Biochemist: The target is a STAS/SEC14 domain-containing protein from unclassified candidate division Zixibacteria.

Its sequence is: MSFSMNFTIDADQERRVIFSKIYGIWKEETAHEYHDEFMKVVQPLLTEKWVKLINLLNWKTSYPEMVAVIGEHINWCHTHNAVYSIYVVDNPITRNQLKRMIAHSDYPEECKIFASVSEADRFLKEKGF

The starting design, an 81-residue minibinder, is: SKREELRAELIADVEEFRANPSPAVSPEELRRLVERVADIVLEILELLVESGGRITDEFHRKFEALHAENKEIDAIIKGLN

This is the structural model for those sequences.
Amino acid sequence: MSFSMNFTIDADQERRVIFSKIYGIWKEETAHEYHDEFMKVVQPLLTEKWVKLINLLNWKTSYPEMVAVIGEHINWCHTHNAVYSIYVVDNPITRNQLKRMIAHSDYPEECKIFASVSEADRFLKEKGF
Amino acid sequence: SKREELRAELIADVEEFRANPSPAVSPEELRRLVERVADIVLEILELLVESGGRITDEFHRKFEALHAENKEIDAIIKGLN
């Protein structure tokens, strides 16, 4: 096994949803890499309202130093027309880390946590995405 | 202490997250399992700090053991076999 990807980022242009899957153990530099790639993918959506759905089911952990980096990523999204940041997690270890990242941001009310992708996607569809 | 305060916060968080246990899990057993999950989260946090950003074989072994134990506890609380 030579390499594994730490994340995927895909845009649904019609729905205006950014889908992302997160894998493995993250360091601060991984979080910076993610933000840089995220900004490239989201560019066509920035002029109007958009949302993200982040699948954390395969995320193992992150080092504490990246809490601030992800908190600022959340701030960037919501100062650039994001309406919701939707997270899917069903593990108390990673849920705790996610809650700390959200708490570091200025937009905790826009962040929603679900236990399954289907529940998360249903929420977005109900909101018109 | 700060550790005791964090542990109490983690217990409350885990209680909220696992508020709908299997009926096969007694209230006493649920309390014990919730406390162990909170301690697992603390041990993971301490392990991350101790590692200093290095993913050694020892780190990976300890990390995977704690994750595996949490997965087993989760199955018990949910009533999965």

How does it sit on the target?

Structural biologist: Every structure and outcome here is computed, with no experimental check. Three binder helices gather around the target's P92 and I93. From helix 1, F17 lies against target D90, N91, P92 and R95, while D13 forms salt bridges with target R95 and K99. Helix 2 supplies the nonpolar V37, I40, V41 and I44, and helix 3 adds H67 and N70. Further along, binder L48, S51, G53, I55 and F63 meet the target loops carrying I25, K27, K60, T61 and Y63. This design is our initial baseline, the best so far, against which a variant is judged.

Biochemist: What does F17->Y + T56->D do to the binder?

Structural biologist: F17 covers that patch around target P92; T56, in a loop, has no lasting contact. The variant ranks lower and is dropped. Y17 keeps the packing and adds hydrogen bonds to the backbone of target D90 and N91, so the contacts alone don't explain the decline.

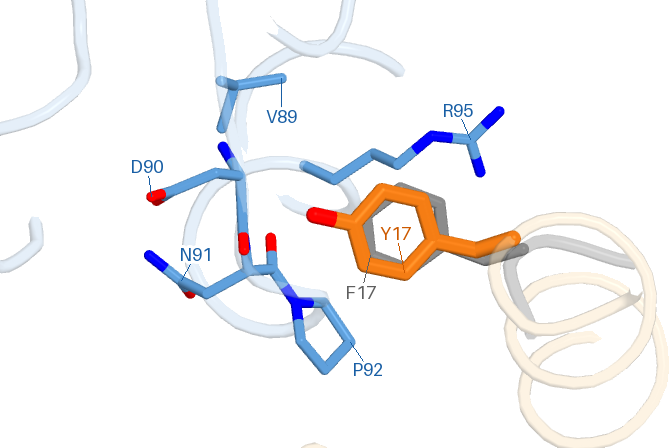
Binder F17->Y near target D90, N91, P92 and R95, with the old side chain gray, the new one orange and target residues blue. Dashes in these pictures mark polar contacts in a single prediction; the discussion ignores those that don't recur across predictions.

Biochemist: And R18->M + I44->L?

Structural biologist: R18 in helix 1 forms a salt bridge with target D90, and I44 in helix 2 rests on target I93. Predicted affinity falls sharply, and the binder has no reliable placement. Either the lost charge pair or the altered branching could be responsible.

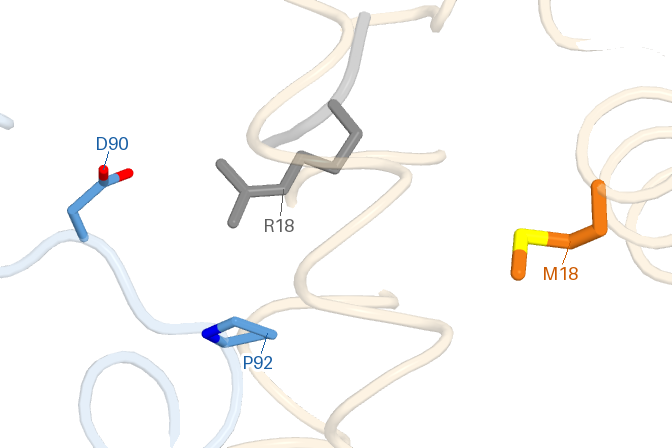
R18->M, overlaid on the baseline pose, beside target D90 and P92.

Biochemist: How about V41->I + R54->E?

Structural biologist: V41 in helix 2 touches target I93 and N96, while the loop residue R54 grazes target Y63. This variant ranks higher and becomes the baseline. I41 rests on target I93, E54 remains peripheral, and binder D13 gains a hydrogen bond to target N96. The extra carbon may improve the fit, though neither mutation is tested alone.

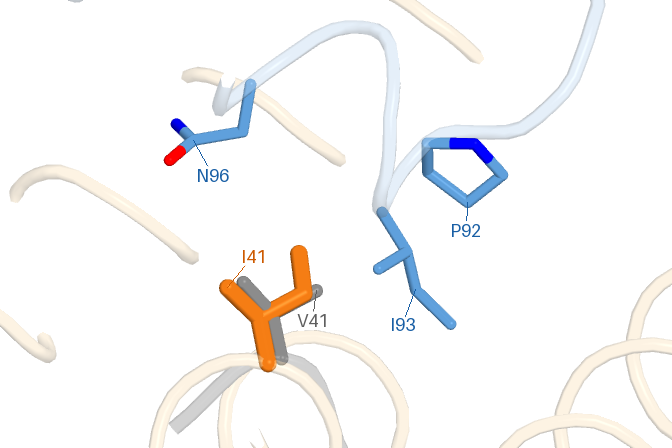
V41->I beside target P92, I93 and N96.

Biochemist: What happens with H60->F?

Structural biologist: H60, in helix 3, only brushes target M1. Computed binding goes down steeply, leaving no trustworthy pose. Such a marginal contact doesn't explain so large an effect.

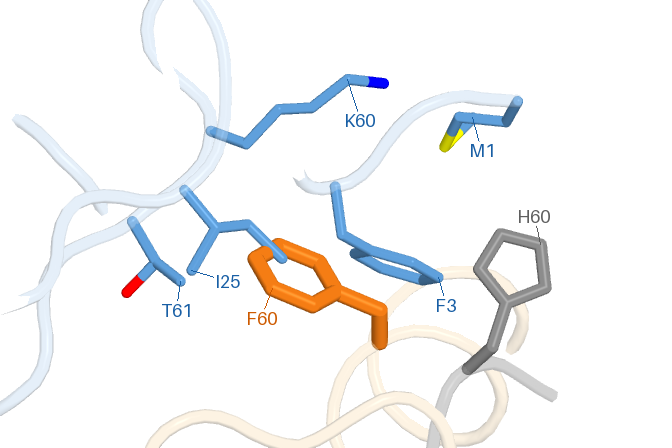
H60->F, superimposed on the baseline pose, near target M1, F3, I25, K60 and T61.

Biochemist: And F17->Y by itself?

Structural biologist: The phenylalanine sits against target D90, N91, P92 and R95. With tyrosine, the design is much less likely to bind, by the model, and its position becomes uncertain. Only a hydroxyl is added, so perhaps that group crowds the site or is costly to take out of water.

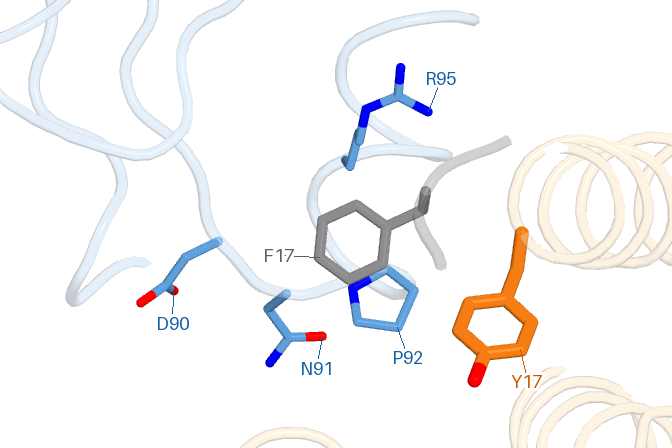
F17->Y, overlaid on the baseline pose, with target D90, N91, P92 and R95.

Biochemist: What about E54->Q + H60->Y?

Structural biologist: Both sit at the fringe, E54 by target Y63 and H60 by target M1. The pair is far inferior by the score, and no dependable arrangement emerges. The earlier phenylalanine result casts suspicion on position 60, but the contacts offer no mechanism.

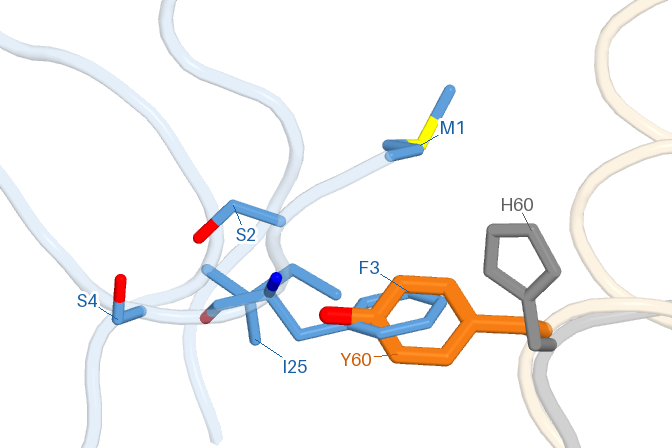
H60->Y, laid onto the baseline pose, near target M1, S2, F3, S4 and I25.

Biochemist: How does L10->I + L45->Y fare?

Structural biologist: In the baseline, L10 in helix 1 skims target N96 and R100, and L45 in helix 2 just reaches that same arginine. Predicted affinity rises, and both mutations are carried forward. I10 stays marginal, whereas Y45 hydrogen-bonds to target N96 and R100 and lies against Q97. Binder I41 also picks up target N96. Tyrosine plausibly suits this polar helix face by offering both a ring and a hydroxyl, although its share isn't isolated.

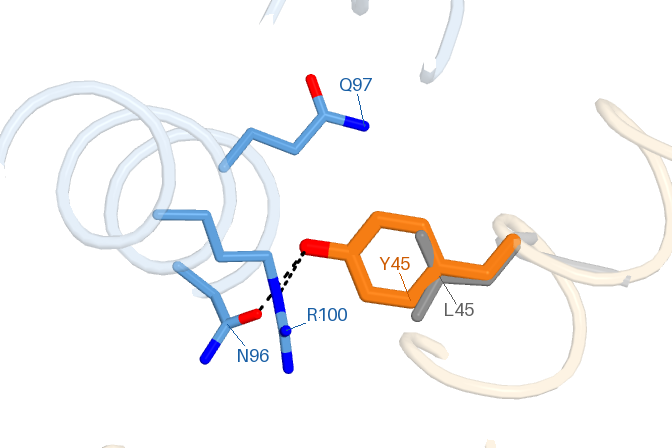
L45->Y beside target N96, Q97 and R100.

Biochemist: What does E64->Y do?

Structural biologist: E64 in helix 3 pairs with the charge of target K60. The ranking is about the same, so the baseline stays. Y64 lies along that lysine, and binder I40 gains contact with target I93. Packing may compensate for the salt bridge, or the bridge may matter little.

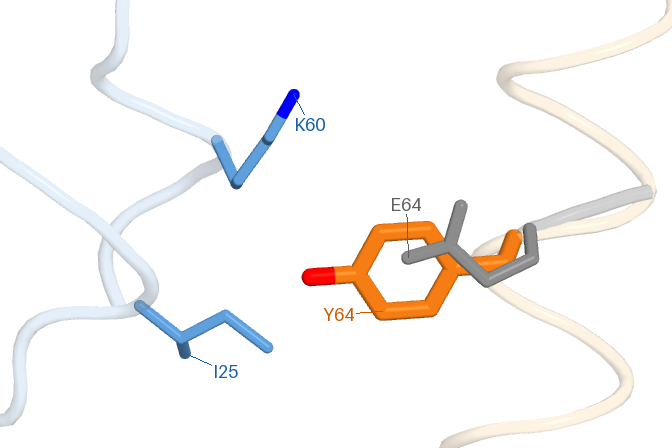
E64->Y with target I25 and K60.

Biochemist: And L6->Q?

Structural biologist: L6, in helix 1, makes glancing contact with target R100. Computed binding is essentially unchanged, and the mutation isn't kept. Q6 has no consistent partner, while binder I40 again meets target I93. The leucine's contact probably contributes little.

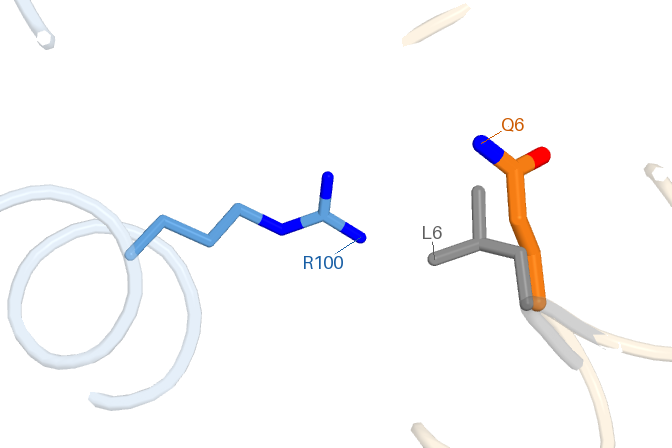
L6->Q near target R100.

Biochemist: What comes of F17->Y + V37->Y?

Structural biologist: F17 and the helix 2 residue V37 both press on target P92. The variant ranks far lower, without a convincing docked position. Two enlarged side chains may crowd the proline, but F17->Y already does similar damage alone, so V37->Y can't be judged separately.

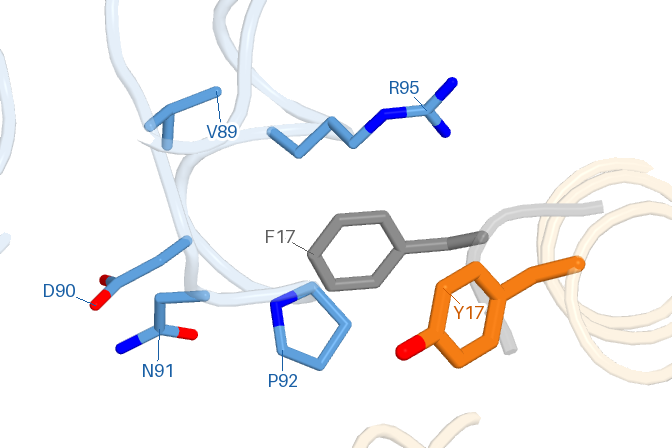
F17->Y, superimposed on the baseline pose, near target V89, D90, N91, P92 and R95.

Biochemist: How about N70->R?

Structural biologist: N70 in helix 3 nestles against target P92 and I93. There is a large fall in predicted affinity. R70 keeps both contacts and adds target N91, and binder I55 picks up target Y63, so the contacts give no obvious cause. A long, charged side chain may be poorly accommodated against this nonpolar pair.

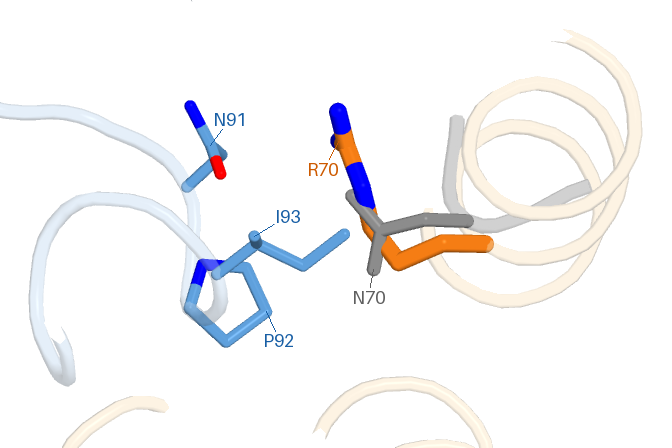
N70->R beside target N91, P92 and I93.

Biochemist: And I40->M + I55->S?

Structural biologist: I40 in helix 2 lightly touches target I93; I55, in the loop, leans on target I25 and K27. By the model, this variant is far less likely to bind, and it finds no well-defined pose. Small, polar serine probably removes a hydrophobic anchor, though the methionine may contribute.

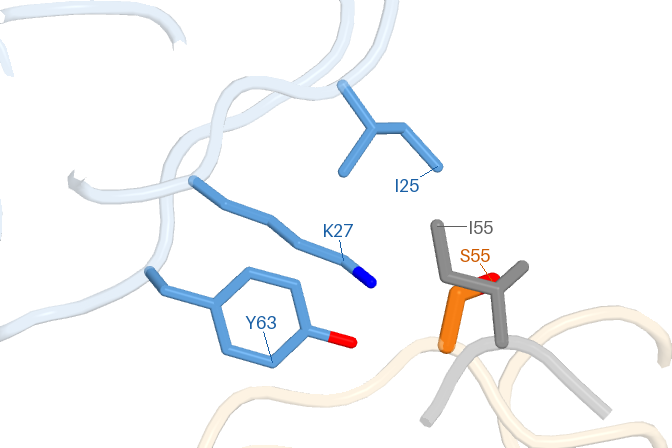
I55->S, overlaid on the baseline pose, with target I25, K27 and Y63.

Biochemist: What happens with D13->Y + I41->V?

Structural biologist: D13 has salt bridges to target R95 and K99 and a hydrogen bond to N96, while I41 contacts target P92, I93 and N96. Computed binding goes down a long way. Y13 rests on target P92 instead, and V41 retains its partners. Binder Y45 loses its hydrogen bond to target N96 and its contact with Q97, and binder S51 loses its bond to target Y63. Replacing the carboxylate with a bulky ring likely shifts the binder, though the smaller valine could also matter.

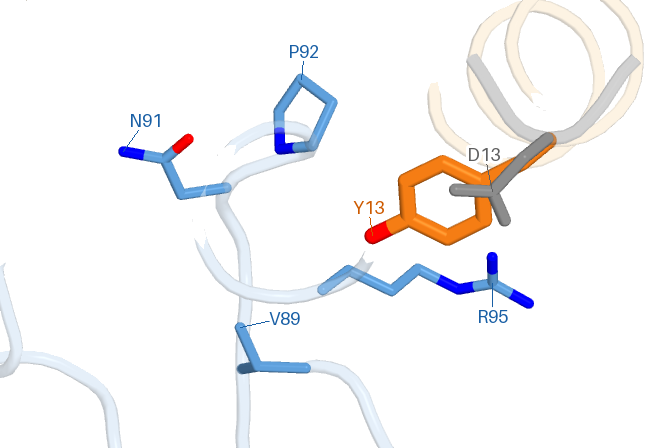
D13->Y, with the baseline binder laid onto the new pose, near target V89, N91, P92 and R95.

Biochemist: What about V49->I?

Structural biologist: V49 in helix 2 grazes target P64. The variant is roughly level by the score and isn't adopted. Binder I40 gains contact with target I93, but I49 still only grazes the proline, suggesting that the added carbon has little to grip.

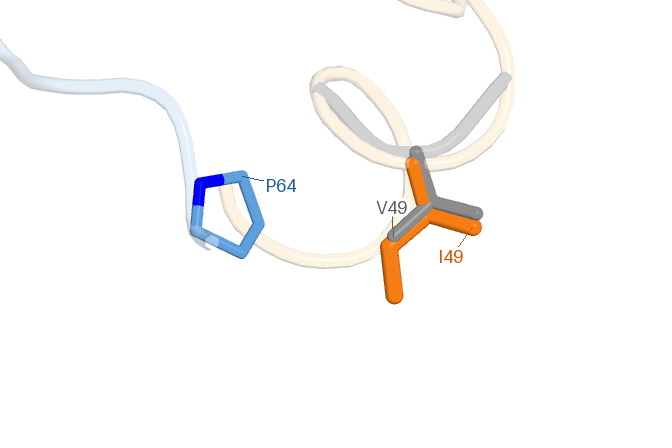
V49->I near target P64.

Biochemist: And F63->L?

Structural biologist: F63 in helix 3 lies against target K60 and T61. Leucine is superior by the score and joins the baseline. L63 contacts target I25 and T61, while binder I40, L48 and I55 gain packing against target I93, S62 and Y63, respectively. A smaller hydrophobic side chain may let its neighbours settle closer.

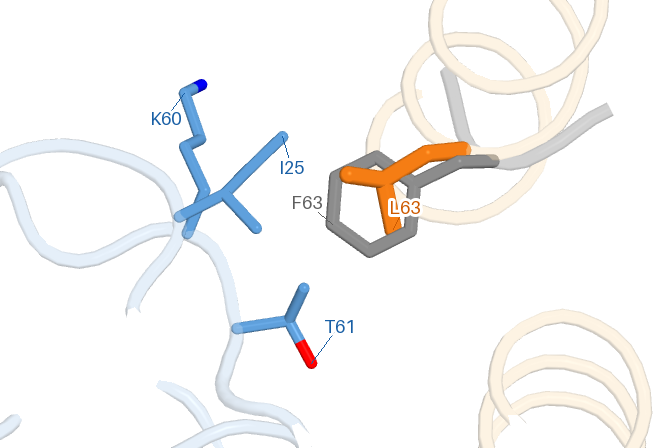
F63->L beside target I25, K60 and T61.

Biochemist: How does L6->D + F59->Y compare?

Structural biologist: L6 brushes target R100, and F59 in helix 3 sits on target I25 and Y63. Predicted affinity falls greatly. Neither new residue holds a stable contact, binder D13 loses its hydrogen bond to target N96, and binder L48 shifts from target S62 to T61. The hydroxyl may disrupt nonpolar packing, or aspartate may destabilize helix 1; the pair can't distinguish these.

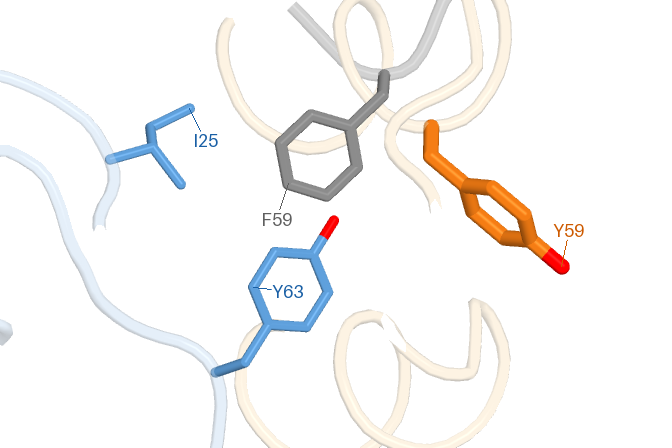
F59->Y with target I25 and Y63.

Biochemist: What does F17->Y + H67->E do?

Structural biologist: F17 occupies its usual patch. H67 in helix 3 touches target K60 and I93, and hydrogen-bonds to target N91 and the K60 backbone. The variant ranks lower. Y17 bonds to the backbone of target D90 but leaves N91, and E67 has only a salt bridge to target K60. Binder I40 and L63 lose their packing. A charge pair may be a poor substitute for a histidine spanning two target loops, though tyrosine is also suspect.

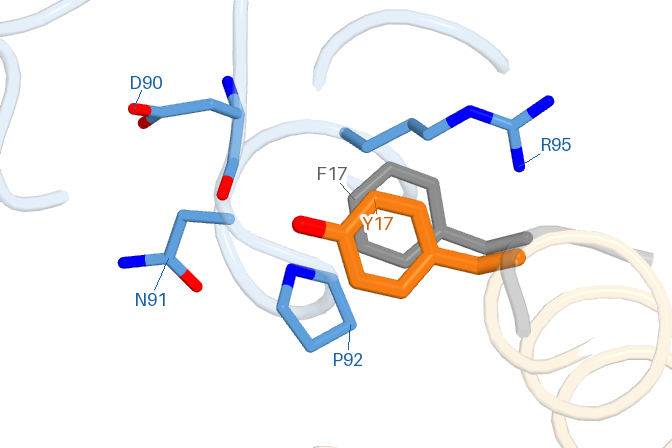
F17->Y beside target D90, N91, P92 and R95.

Biochemist: And L48->E?

Structural biologist: L48 in helix 2 rests against target S62 and Y63. Glutamate is greatly inferior by the score. Yet E48 hydrogen-bonds to target T61 and Q97, touches P64 and forms a salt bridge with R100, while binder S51, E54 and E64 also gain contacts. Perhaps these cannot repay the cost of partly burying a charge where leucine sat.

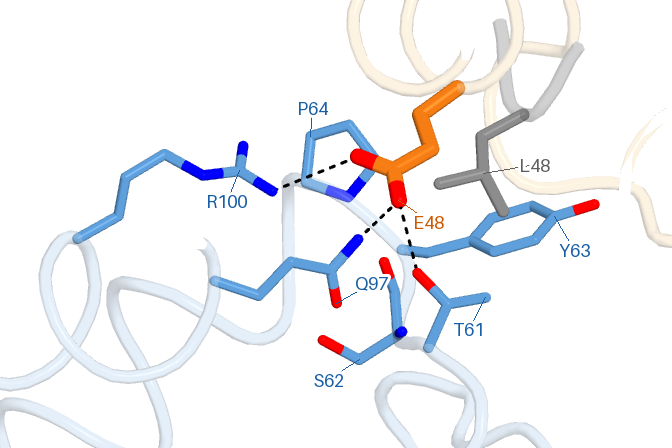
L48->E among target T61, S62, Y63, P64, Q97 and R100.

Biochemist: What about H60->W?

Structural biologist: In this baseline, H60 just reaches target I25. Computed binding holds about steady, so histidine stays. W60 packs against that isoleucine, binder R18 and K78 form salt bridges with target D90, and binder E64 pairs with target K60, while binder I55 loses target Y63. Since tryptophan is tolerated, albeit in a different baseline, bulk alone can't explain the earlier results at this position.

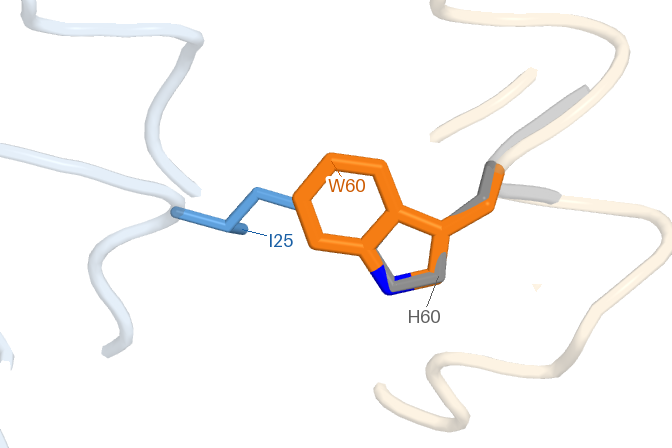
H60->W beside target I25.

Biochemist: Which design comes out best overall?

Structural biologist: The one carrying L10->I + V41->I + L45->Y + R54->E + F63->L. It ranks far higher than the start, and its interface is confidently predicted.

Its sequence is: SKREELRAEIIADVEEFRANPSPAVSPEELRRLVERVADIILEIYELLVESGGEITDEFHRKLEALHAENKEIDAIIKGLN

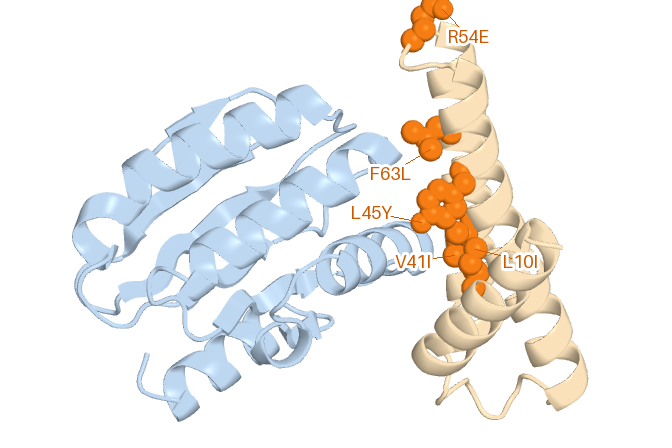
The whole final complex, with the target pale blue, the binder pale orange and side chains that differ from the start as orange spheres.

Biochemist: So what does this target want from a binder?

Structural biologist: The predictions favor a close, largely nonpolar fit around target P92 and I93, made by binder F17, V37, I40, I41 and I44. Beside it, binder H67 and the compact N70 combine packing with hydrogen bonds to target N91. The target's basic R95 and K99 are matched by the binder's acidic D13 and E16, and its N96, Q97 and R100 by the ring and hydroxyl of binder Y45. On the target loops around I25 and Y63, the model prefers the binder's hydrophobic L48, I55, F59 and L63, with leucine over phenylalanine at 63, alongside hydrogen bonds from S51 and the G53 backbone.

Single mutations argue against tyrosine at binder position 17, glutamate at 48, phenylalanine at 60 and arginine at 70. Paired ones suggest, less firmly, keeping the acid at 13 and the histidine at 67, and avoiding hydroxyls at 55 and 59. Positions 6, 49 and 64 each tolerate a substitution without benefit. Extra hydrogen bonds or salt bridges don't by themselves raise predicted affinity, particularly when they bring a polar group into a site already filled by a nonpolar side chain.